# Shaping a minibinder for an HTH cro/C1-type protein

A bulky tryptophan sits near the end of the target's chain, marking one side of a site that mixes hydrophobic patches with charged residues. The target is an HTH cro/C1-type domain-containing protein from Eubacteriales, and the binder is a 68-residue, three-helix miniprotein. All structures and binding effects here are computed, not measured, and may be mistaken.

Target sequence: MMNLNEALRMLRHRAGLTQKQLADMLELDRSSYTYYETGKSTPTVPAFKRISDLYGVSMDTMMGESQESLVRAMDASHRMKVLEEGGPRVRRILLQAHGLEREEMRELVCAVRNLWESR

Starting binder: MENEEEIKRLKEEIYKLLEQALEEAEKNGEFTLEMIQYHITFVSIIREIDDPEILKDVIEYLKEKLNE

Here is the predicted structure of the unmutated complex.
């Protein structure tokens, strides 16, 4: 079981984000966000909710899970985003998700590209 | 040993390009929750790709978008 500060640091590293980027999204200076990750302060409920929404991991999950479970939860949440917003072909690929063939990998990348461009 | 080092290097290049794209969005006032979520989604999907030719195609795509 991880402390909240450890979970925040781990999820941010997994997501490929900087502390500055998280601070900017939360409308905090960087040192204030850094204190969340060192455990020197606890996020407010609104800040914690925004972080939860960002990673697609519930607040309960972030407070009670192992490092491995948290990483899987975040990855699964963002794969579900592709499933829900991608076309029927992408949905079929993700629902069959066990050992992707090259063409399925290509389709998945194209779907994520399209979502990324439409944002 | 199946080109794991090449695949790792290609993924690191993609992560750097995605970071650059996110920084450009921040500069352009497009730094939104949705933008960051799509960034995380892209990173998550790239982790699943082990085909170096597909990864090279992604690199070329990102370089072209960053030059627009």
């Amino acid at each position: 079981m991880m402390n909240l500060n450890e979970a925040l640091r781990m999820l941010r590293h997994r997501a490929g984000l900087t502390q500055k980027q998280l601070a900017d999204m939360l409308e905090l200076d960087r040192s204030s966000y850094t204190y969340y990750e060192t455990g020197k302060s606890t996020p407010t409920v609104p800040a914690f909710k925004r972080i939860s929404d960002l990673y697609g991991v519930s607040m309960d999950t972030m407070m009670g899970e192992s490092q491995e479970s948290l990483v899987r939860a975040m990855d699964a949440s963002h794969r579900m985003k592709v499933l829900e917003e991608g076309g029927p072909r992408v949905r079929r690929i993700l629902l069959q998700a066990h050992g992707l063939e090259r063409e399925e990998m290509r389709e998945l990348v194209c779907a994520v590209r399209n979502l990324w461009e439409s944002r | 040993m199946e080109n794991e080092e090449e695949i790792k290097r290609l993924k690191e290049e993609i992560y750097k390009l995605l970071e650059q794209a996110l920084e450009e969005a921040e500069k352009n006032g497009e730094f939104t929750l949705e933008m960051i979520q799509y960034h995380i989604t892209f990173v998550s999907i790239i982790r699943e790709i082990d085909d170096p030719e597909i990864l090279k195609d992604v690199i070329e795509y990102l370089k072209e978008k960053l030059n627009e």

The binder's second helix runs along the site, from the target's L17, M25 and L54 to its V112 and the tryptophan, W116. Substitutions always refer to the binder. Each variant is made from, and compared with, the best design so far, called the working design.

## L33M

Is predicted binding preserved in the L33M variant?

Preserved and improved. Leucine at this spot in the second helix rests on the target's L54, while methionine also reaches D53, probably because it is longer and more flexible. Binder E48 picks up target R79, and binder S44 loses its hydrogen bond to D75. L33M joins the working design.

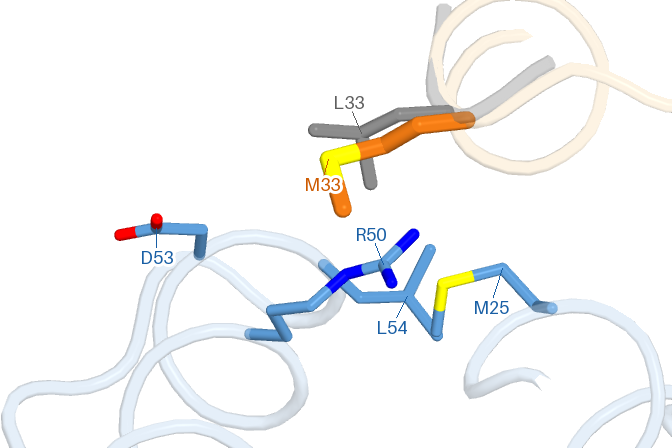
L33M near target M25, R50, D53 and L54, with the old side chain gray, the new one orange and target residues blue. These views use one predicted model apiece and draw its polar contacts as dashes; the text counts only contacts that most of the models share.

## E23P

Does E23P make the modelled binder hold the target better?

No, it binds worse in the prediction. The glutamate only grazes the target's Q21, and proline makes no lasting contact. Proline lacks a backbone NH, so the cost may come from disturbing the first helix.

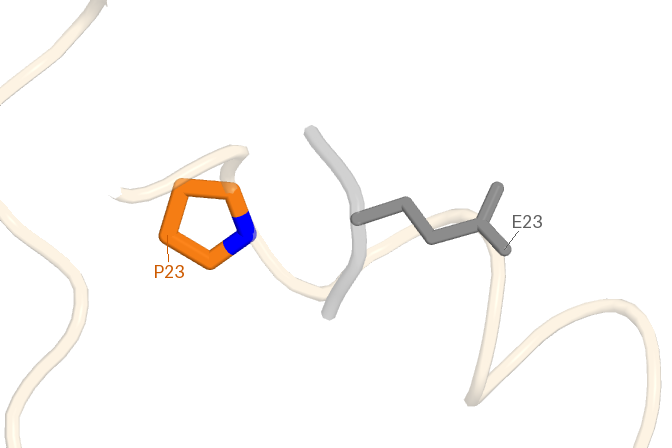
E23P, with the old binder laid onto the new pose and no target residue close enough to draw.

## H39W

If the binder carried H39W, would its predicted binding get stronger?

No, it would weaken sharply. The histidine, in the second helix, hydrogen-bonds to the backbone of the target's A15 and G16 and lies against L17. With tryptophan, no reliable bound arrangement emerges, suggesting that the larger ring cannot fit so close to the target's backbone.

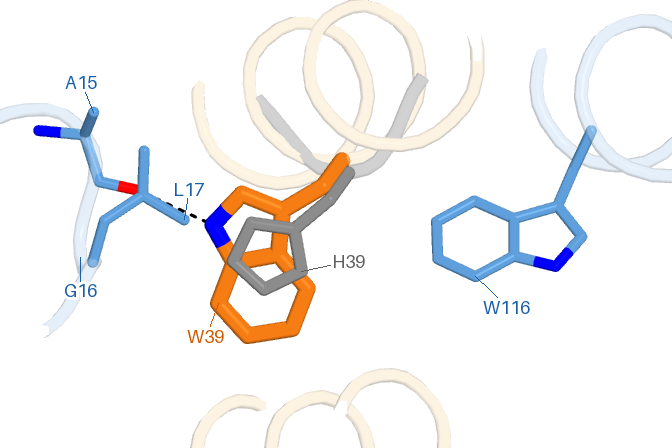
H39W with target A15, G16, L17 and W116.

## L18F, Y38F and Y61L

Does predicted binding survive L18F, Y38F and Y61L together?

No, it is greatly reduced. Beforehand, binder L18 and Y38 both touch the target's W116, while Y61 in the third helix lies on R113 and hydrogen-bonds to E117. Both tyrosine hydroxyls disappear and position 18 grows, but the resulting complex is too uncertain to show which matters.

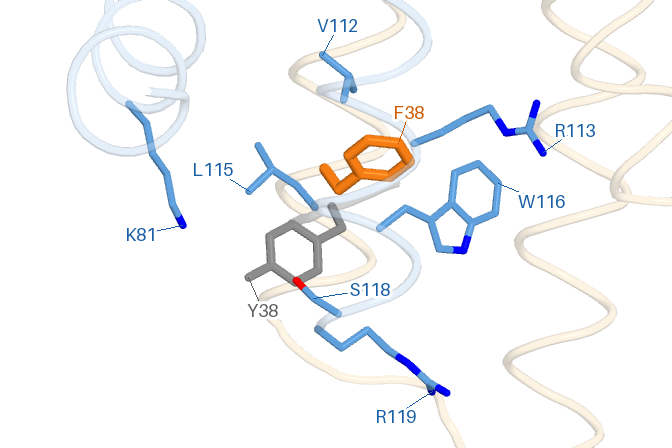
Y38F with target residues including L115, W116 and R119.

## L22Q, M35E and R47K

Do L22Q, M35E and R47K improve modelled binding?

No, it becomes far worse. Binder L22 originally sits against the target's Q21, M35 against R119, and R47 hydrogen-bonds to the backbone of R14. Making two hydrophobic contacts polar while removing arginine's guanidinium group could all contribute. The variant has no dependable placement, and the causes cannot be separated.

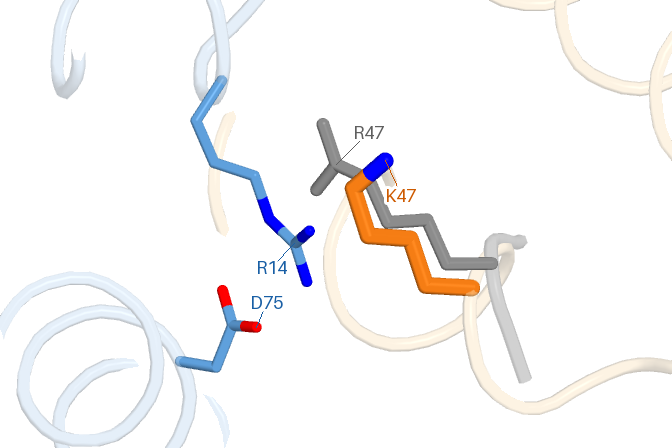
R47K with target R14 and D75.

## E26R, I40G and I54L

With E26R, I40G and I54L, would the binder be expected to grip more tightly?

No, its predicted grip would weaken greatly. Binder I40 nestles among the target's A15, L54, Y55 and H78, and glycine would empty that space. E26R reverses the charge facing target K20, and I54L reshapes a contact with R102, M105 and R106. The cavity is a plausible culprit, though this uncertain complex isolates nothing.

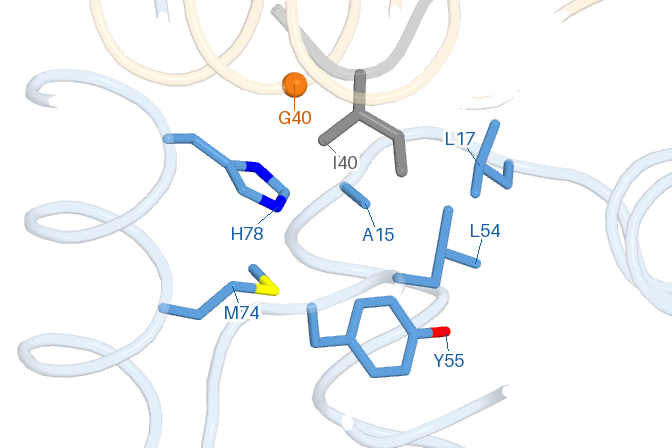
I40G with target residues including A15, L54, Y55 and H78.

## L18F, S44D and D50R

Is predicted binding maintained with L18F, S44D and D50R?

No, it is reduced, and the binder's placement becomes unreliable. Binder L18 touches the target's W116, while S44 only brushes D75 and R79, and loop residue D50 skims M105. An aspartate near D75 might be repelled, or phenylalanine might crowd W116, but neither is tested alone.

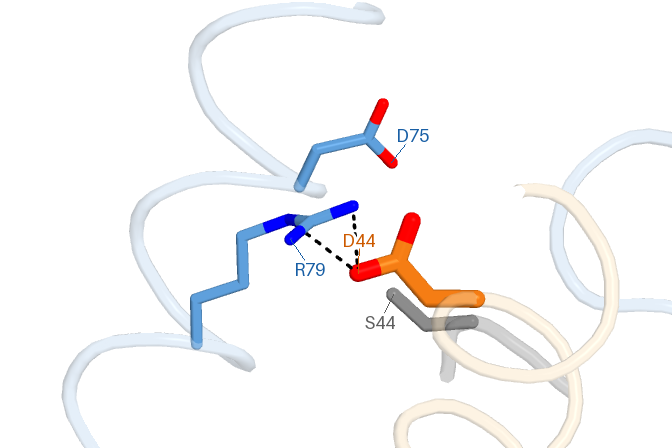
S44D with target D75 and R79.

## M35W, R47V and E48Q

Do M35W, R47V and E48Q help in the model?

No, predicted binding falls. The new tryptophan adds the target's W116 to its contact with R119. However, valine cannot keep the hydrogen bond to target R14's backbone, and neutral glutamine gives up the salt bridge with R79. Binder H39 also loses its bond to G16. These polar losses may outweigh the added packing and a restored bond from binder S44 to D75.

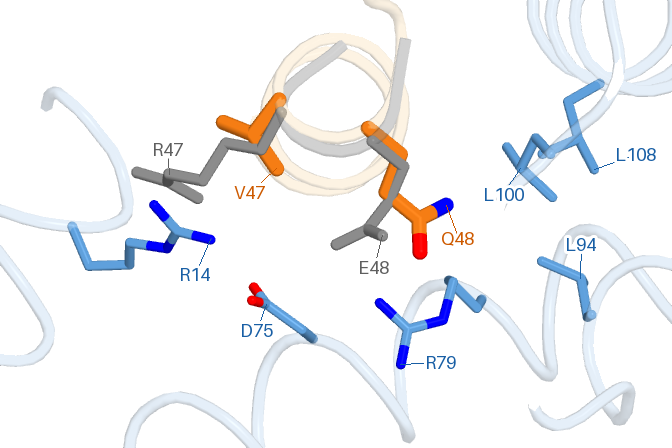
R47V and E48Q with target residues including R14, D75 and R79.

## E26Q

Would E26Q alone strengthen predicted binding?

No, it would stay about the same. This first-helix glutamate forms a salt bridge with the target's K20 but lies near the like-charged D24. Glutamine trades both for a hydrogen bond to D24, apparently an even exchange. The working design keeps E26.

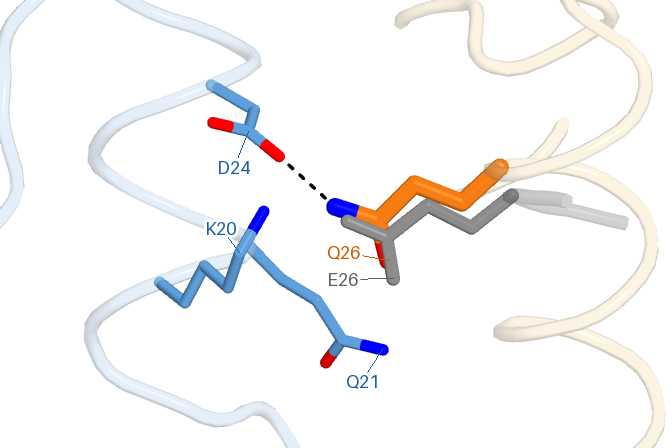
E26Q with target K20, Q21 and D24.

## M35R, T41A and I54V

Is modelled binding preserved under M35R, T41A and I54V?

Preserved and improved, although each position makes less contact. Arginine hardly reaches the target's R119, alanine touches H78 without threonine's hydrogen bond, and valine keeps M105 but leaves R102 and R106. Elsewhere, binder F42, S44 and E53 gain contacts with target R113, R79 and R102, respectively. Smaller side chains may let the helices settle differently, but no single substitution can take credit. All three are carried forward.

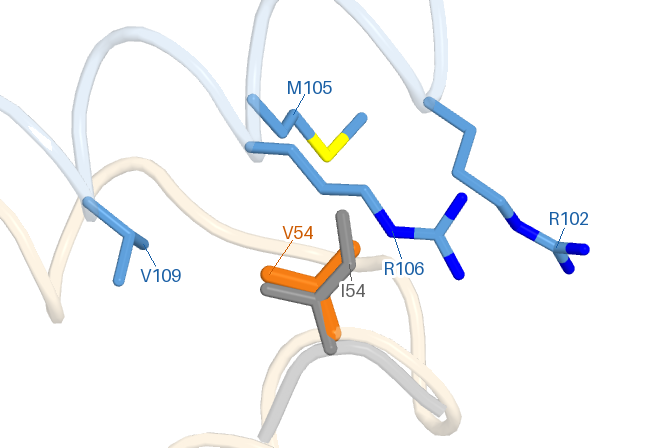
I54V with target R102, M105, R106 and V109.

## Y38G

Does Y38G make the binder bind better in the prediction?

Yes, predicted binding goes up. The tyrosine, in the second helix, spreads across the target's K81, L115, W116 and R119, whereas glycine scarcely touches the last two. Binder R35 now settles against R119, while M33 and A41 lose contact with target M25 and H78. The contacts do not explain the gain well, though the ring may have been crowding the site. Y38G is kept.

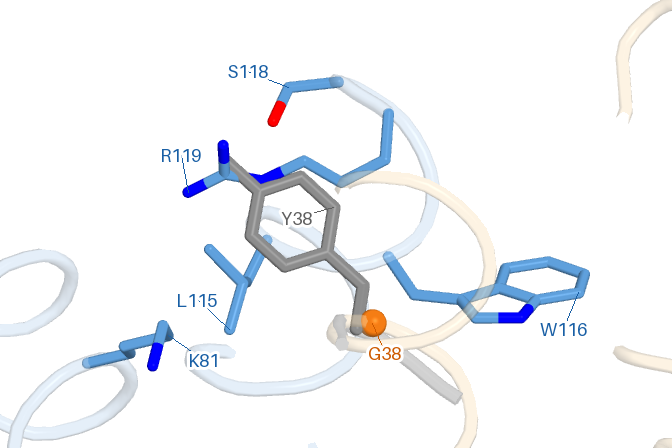
Y38G with target K81, L115, W116, S118 and R119.

## A21N

If the binder carried A21N, would modelled binding get stronger?

No, it would stay about level. Alanine and asparagine both rest on the target's W116 from the first helix, and the amide finds no hydrogen-bond partner there. Alanine stays.

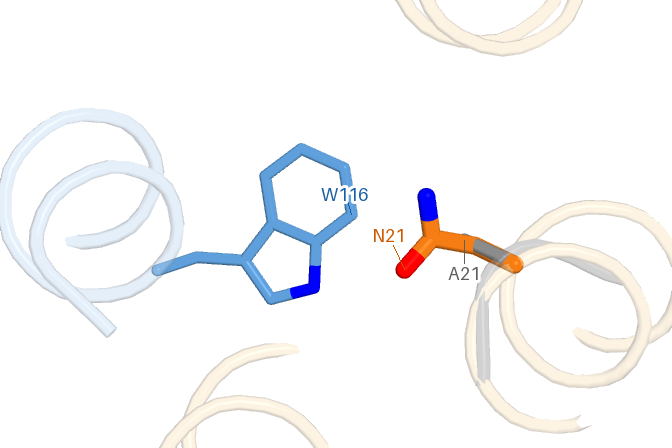
A21N with target W116.

## E24K

Is predicted binding preserved in the E24K variant?

Yes, essentially preserved. Neither side chain at this first-helix position makes lasting contact with the target, which probably explains why reversing the charge matters so little. The working design is unchanged.

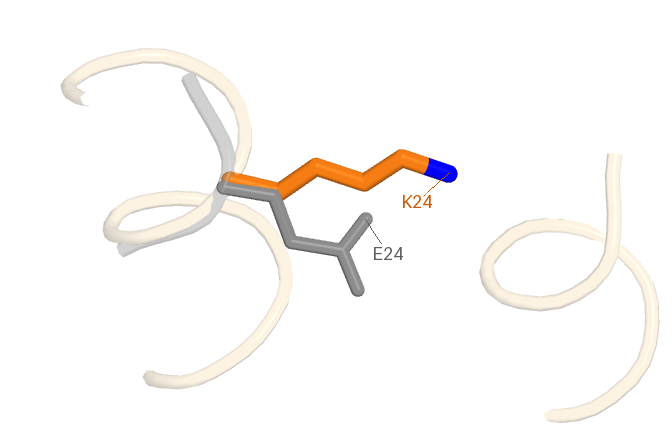
E24K, with no target residue close enough to draw.

## F31M, R47M and I49A

Do F31M, R47M and I49A raise predicted binding?

No, it drops steeply. Loop position 31 keeps the target's Q21 but loses D24 and M25, and loop position 49 keeps M105 but loses V109. Methionine at 47 abandons both the hydrogen bond to target R14's backbone and a salt bridge with D75. Losing that polar anchor is a likely contributor, though its share is unknown.

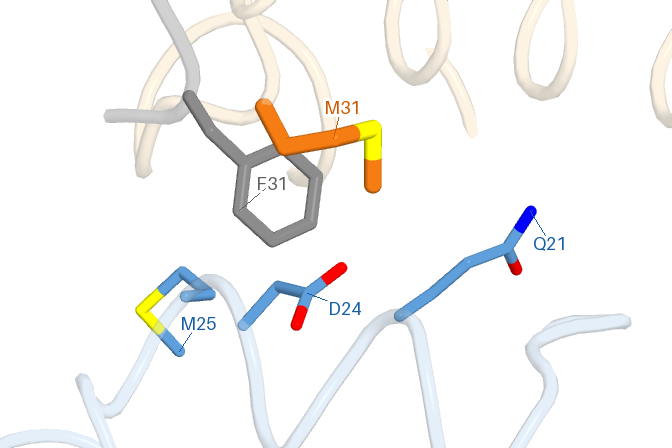
F31M with target Q21, D24 and M25.

## F31L, S44T and D57E

Would F31L, S44T and D57E be expected to strengthen binding?

Yes, the prediction gets stronger. Leucine keeps only the target's Q21, just as methionine did, so that narrower contact need not be damaging. Threonine exchanges serine's hydrogen bonds with target R79 for packing on D75, and glutamate retains aspartate's salt bridge to R106. Binder M33 also regains target M25. The gain belongs to the trio, which enters the working design.

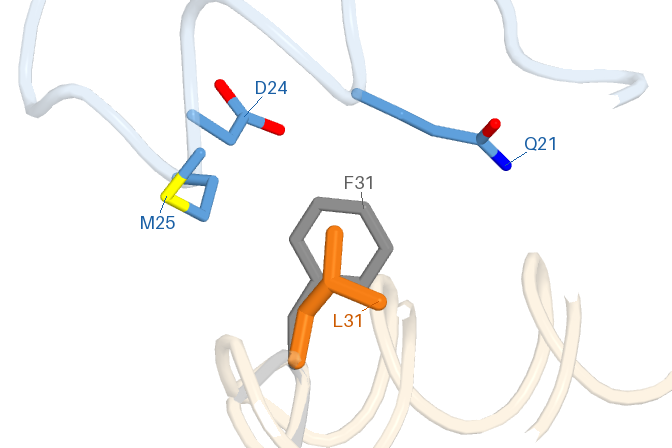
F31L with target Q21, D24 and M25.

## M33Y, R35W and Q37E

Does modelled binding hold up with M33Y, R35W and Q37E?

No, it is reduced. Tyrosine hydrogen-bonds to the backbone of the target's D53 and L54 but loses methionine's packing on R50 and D53. Glutamate surrenders glutamine's bonds to that same backbone and forms a salt bridge with K81. Tryptophan adds contact with target W116 but drops arginine's bond to the backbone of R119. Together, the new interactions seem not to repay the old.

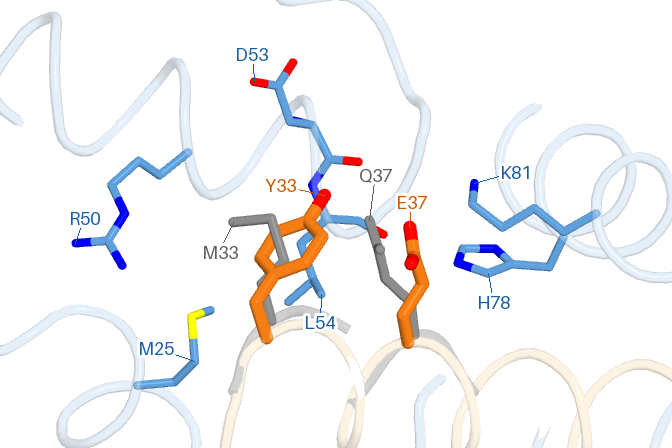
M33Y and Q37E with target M25, R50, D53, L54, H78 and K81.

## A21N, E26Q and I36V

Do A21N, E26Q and I36V give better predicted binding?

No, it stays about the same. Asparagine again touches the target's W116, and glutamine again swaps the K20 salt bridge for a hydrogen bond to D24. Valine retains isoleucine's contacts with target L17, M25 and L54, suggesting that this patch accepts a slightly smaller branched residue. None is kept.

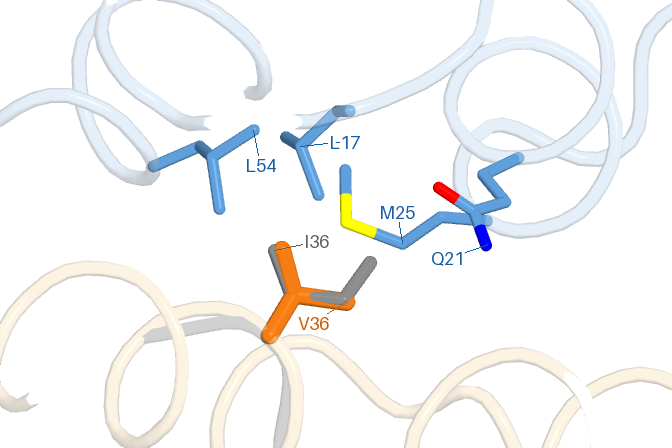
I36V with target L17, Q21, M25 and L54.

## E19K, A21I and I49L

If the binder carried E19K, A21I and I49L, would predicted binding strengthen?

No, it would change little. Lysine leans on the target's G16, which glutamate only grazes, and isoleucine touches W116 as alanine does. Leucine at 49 keeps target M105 but loses V109. Small gains and losses may cancel, and the working design stands.

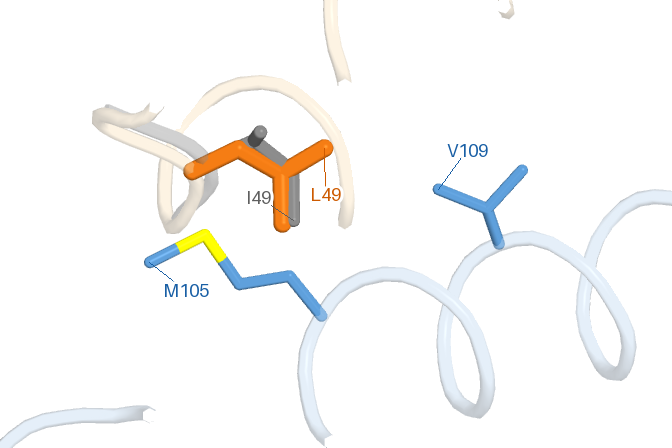
I49L with target M105 and V109.

## The resulting binder

The best design carries F31L, L33M, M35R, Y38G, T41A, S44T, I54V and D57E. It is predicted to bind far better than the starting binder, with a confidently modelled interface.

Final sequence: MENEEEIKRLKEEIYKLLEQALEEAEKNGELTMERIQGHIAFVTIIREIDDPEVLKEVIEYLKEKLNE

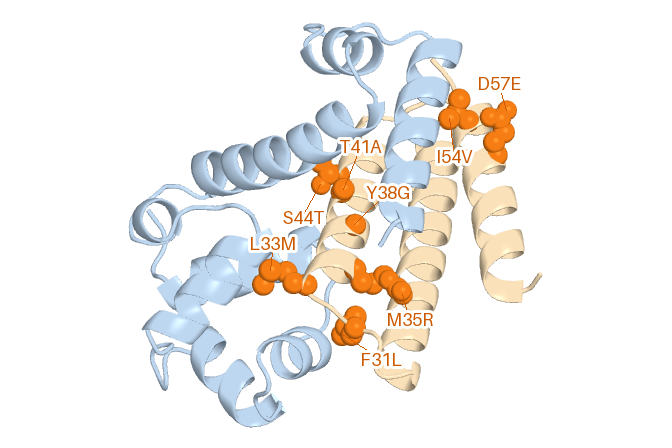
The final complex, with the target pale blue, the binder pale orange and side chains that differ from the start as orange spheres.

## What this target wants

The predictions favor a central helix with well-fitted hydrophobic side chains. Binder M33, I36 and I40 cover the area around the target's L54, with valine apparently acceptable at 36. F42 meets target V112 and W116, and I45 meets V82, L108 and V112. From the flanking helices, binder L18, Y61 and L62 also gather around W116, while loop residue I49 covers M105 and V109.

The favored polar residues reach the target's backbone: glutamine at 37 to D53 and L54, histidine at 39 to A15, and arginine at 47 to R14, with a further salt bridge to D75. Every variant replacing one of these fares worse, although only H39 is changed alone. Acidic residues at binder positions 48, 51 and 57 pair with target R79, R102 and R106.

More bulk is not reliably better in these models. Glycine beats tyrosine at 38, and alanine at 41 and valine at 54 belong to an improved combination. Binder positions 21, 24 and 26 tolerate the replacements tried. The predictions argue against tryptophan at 39 and proline at 23 and, less directly, against phenylalanine at 18, tryptophan at 35 and emptying the pocket filled by I40.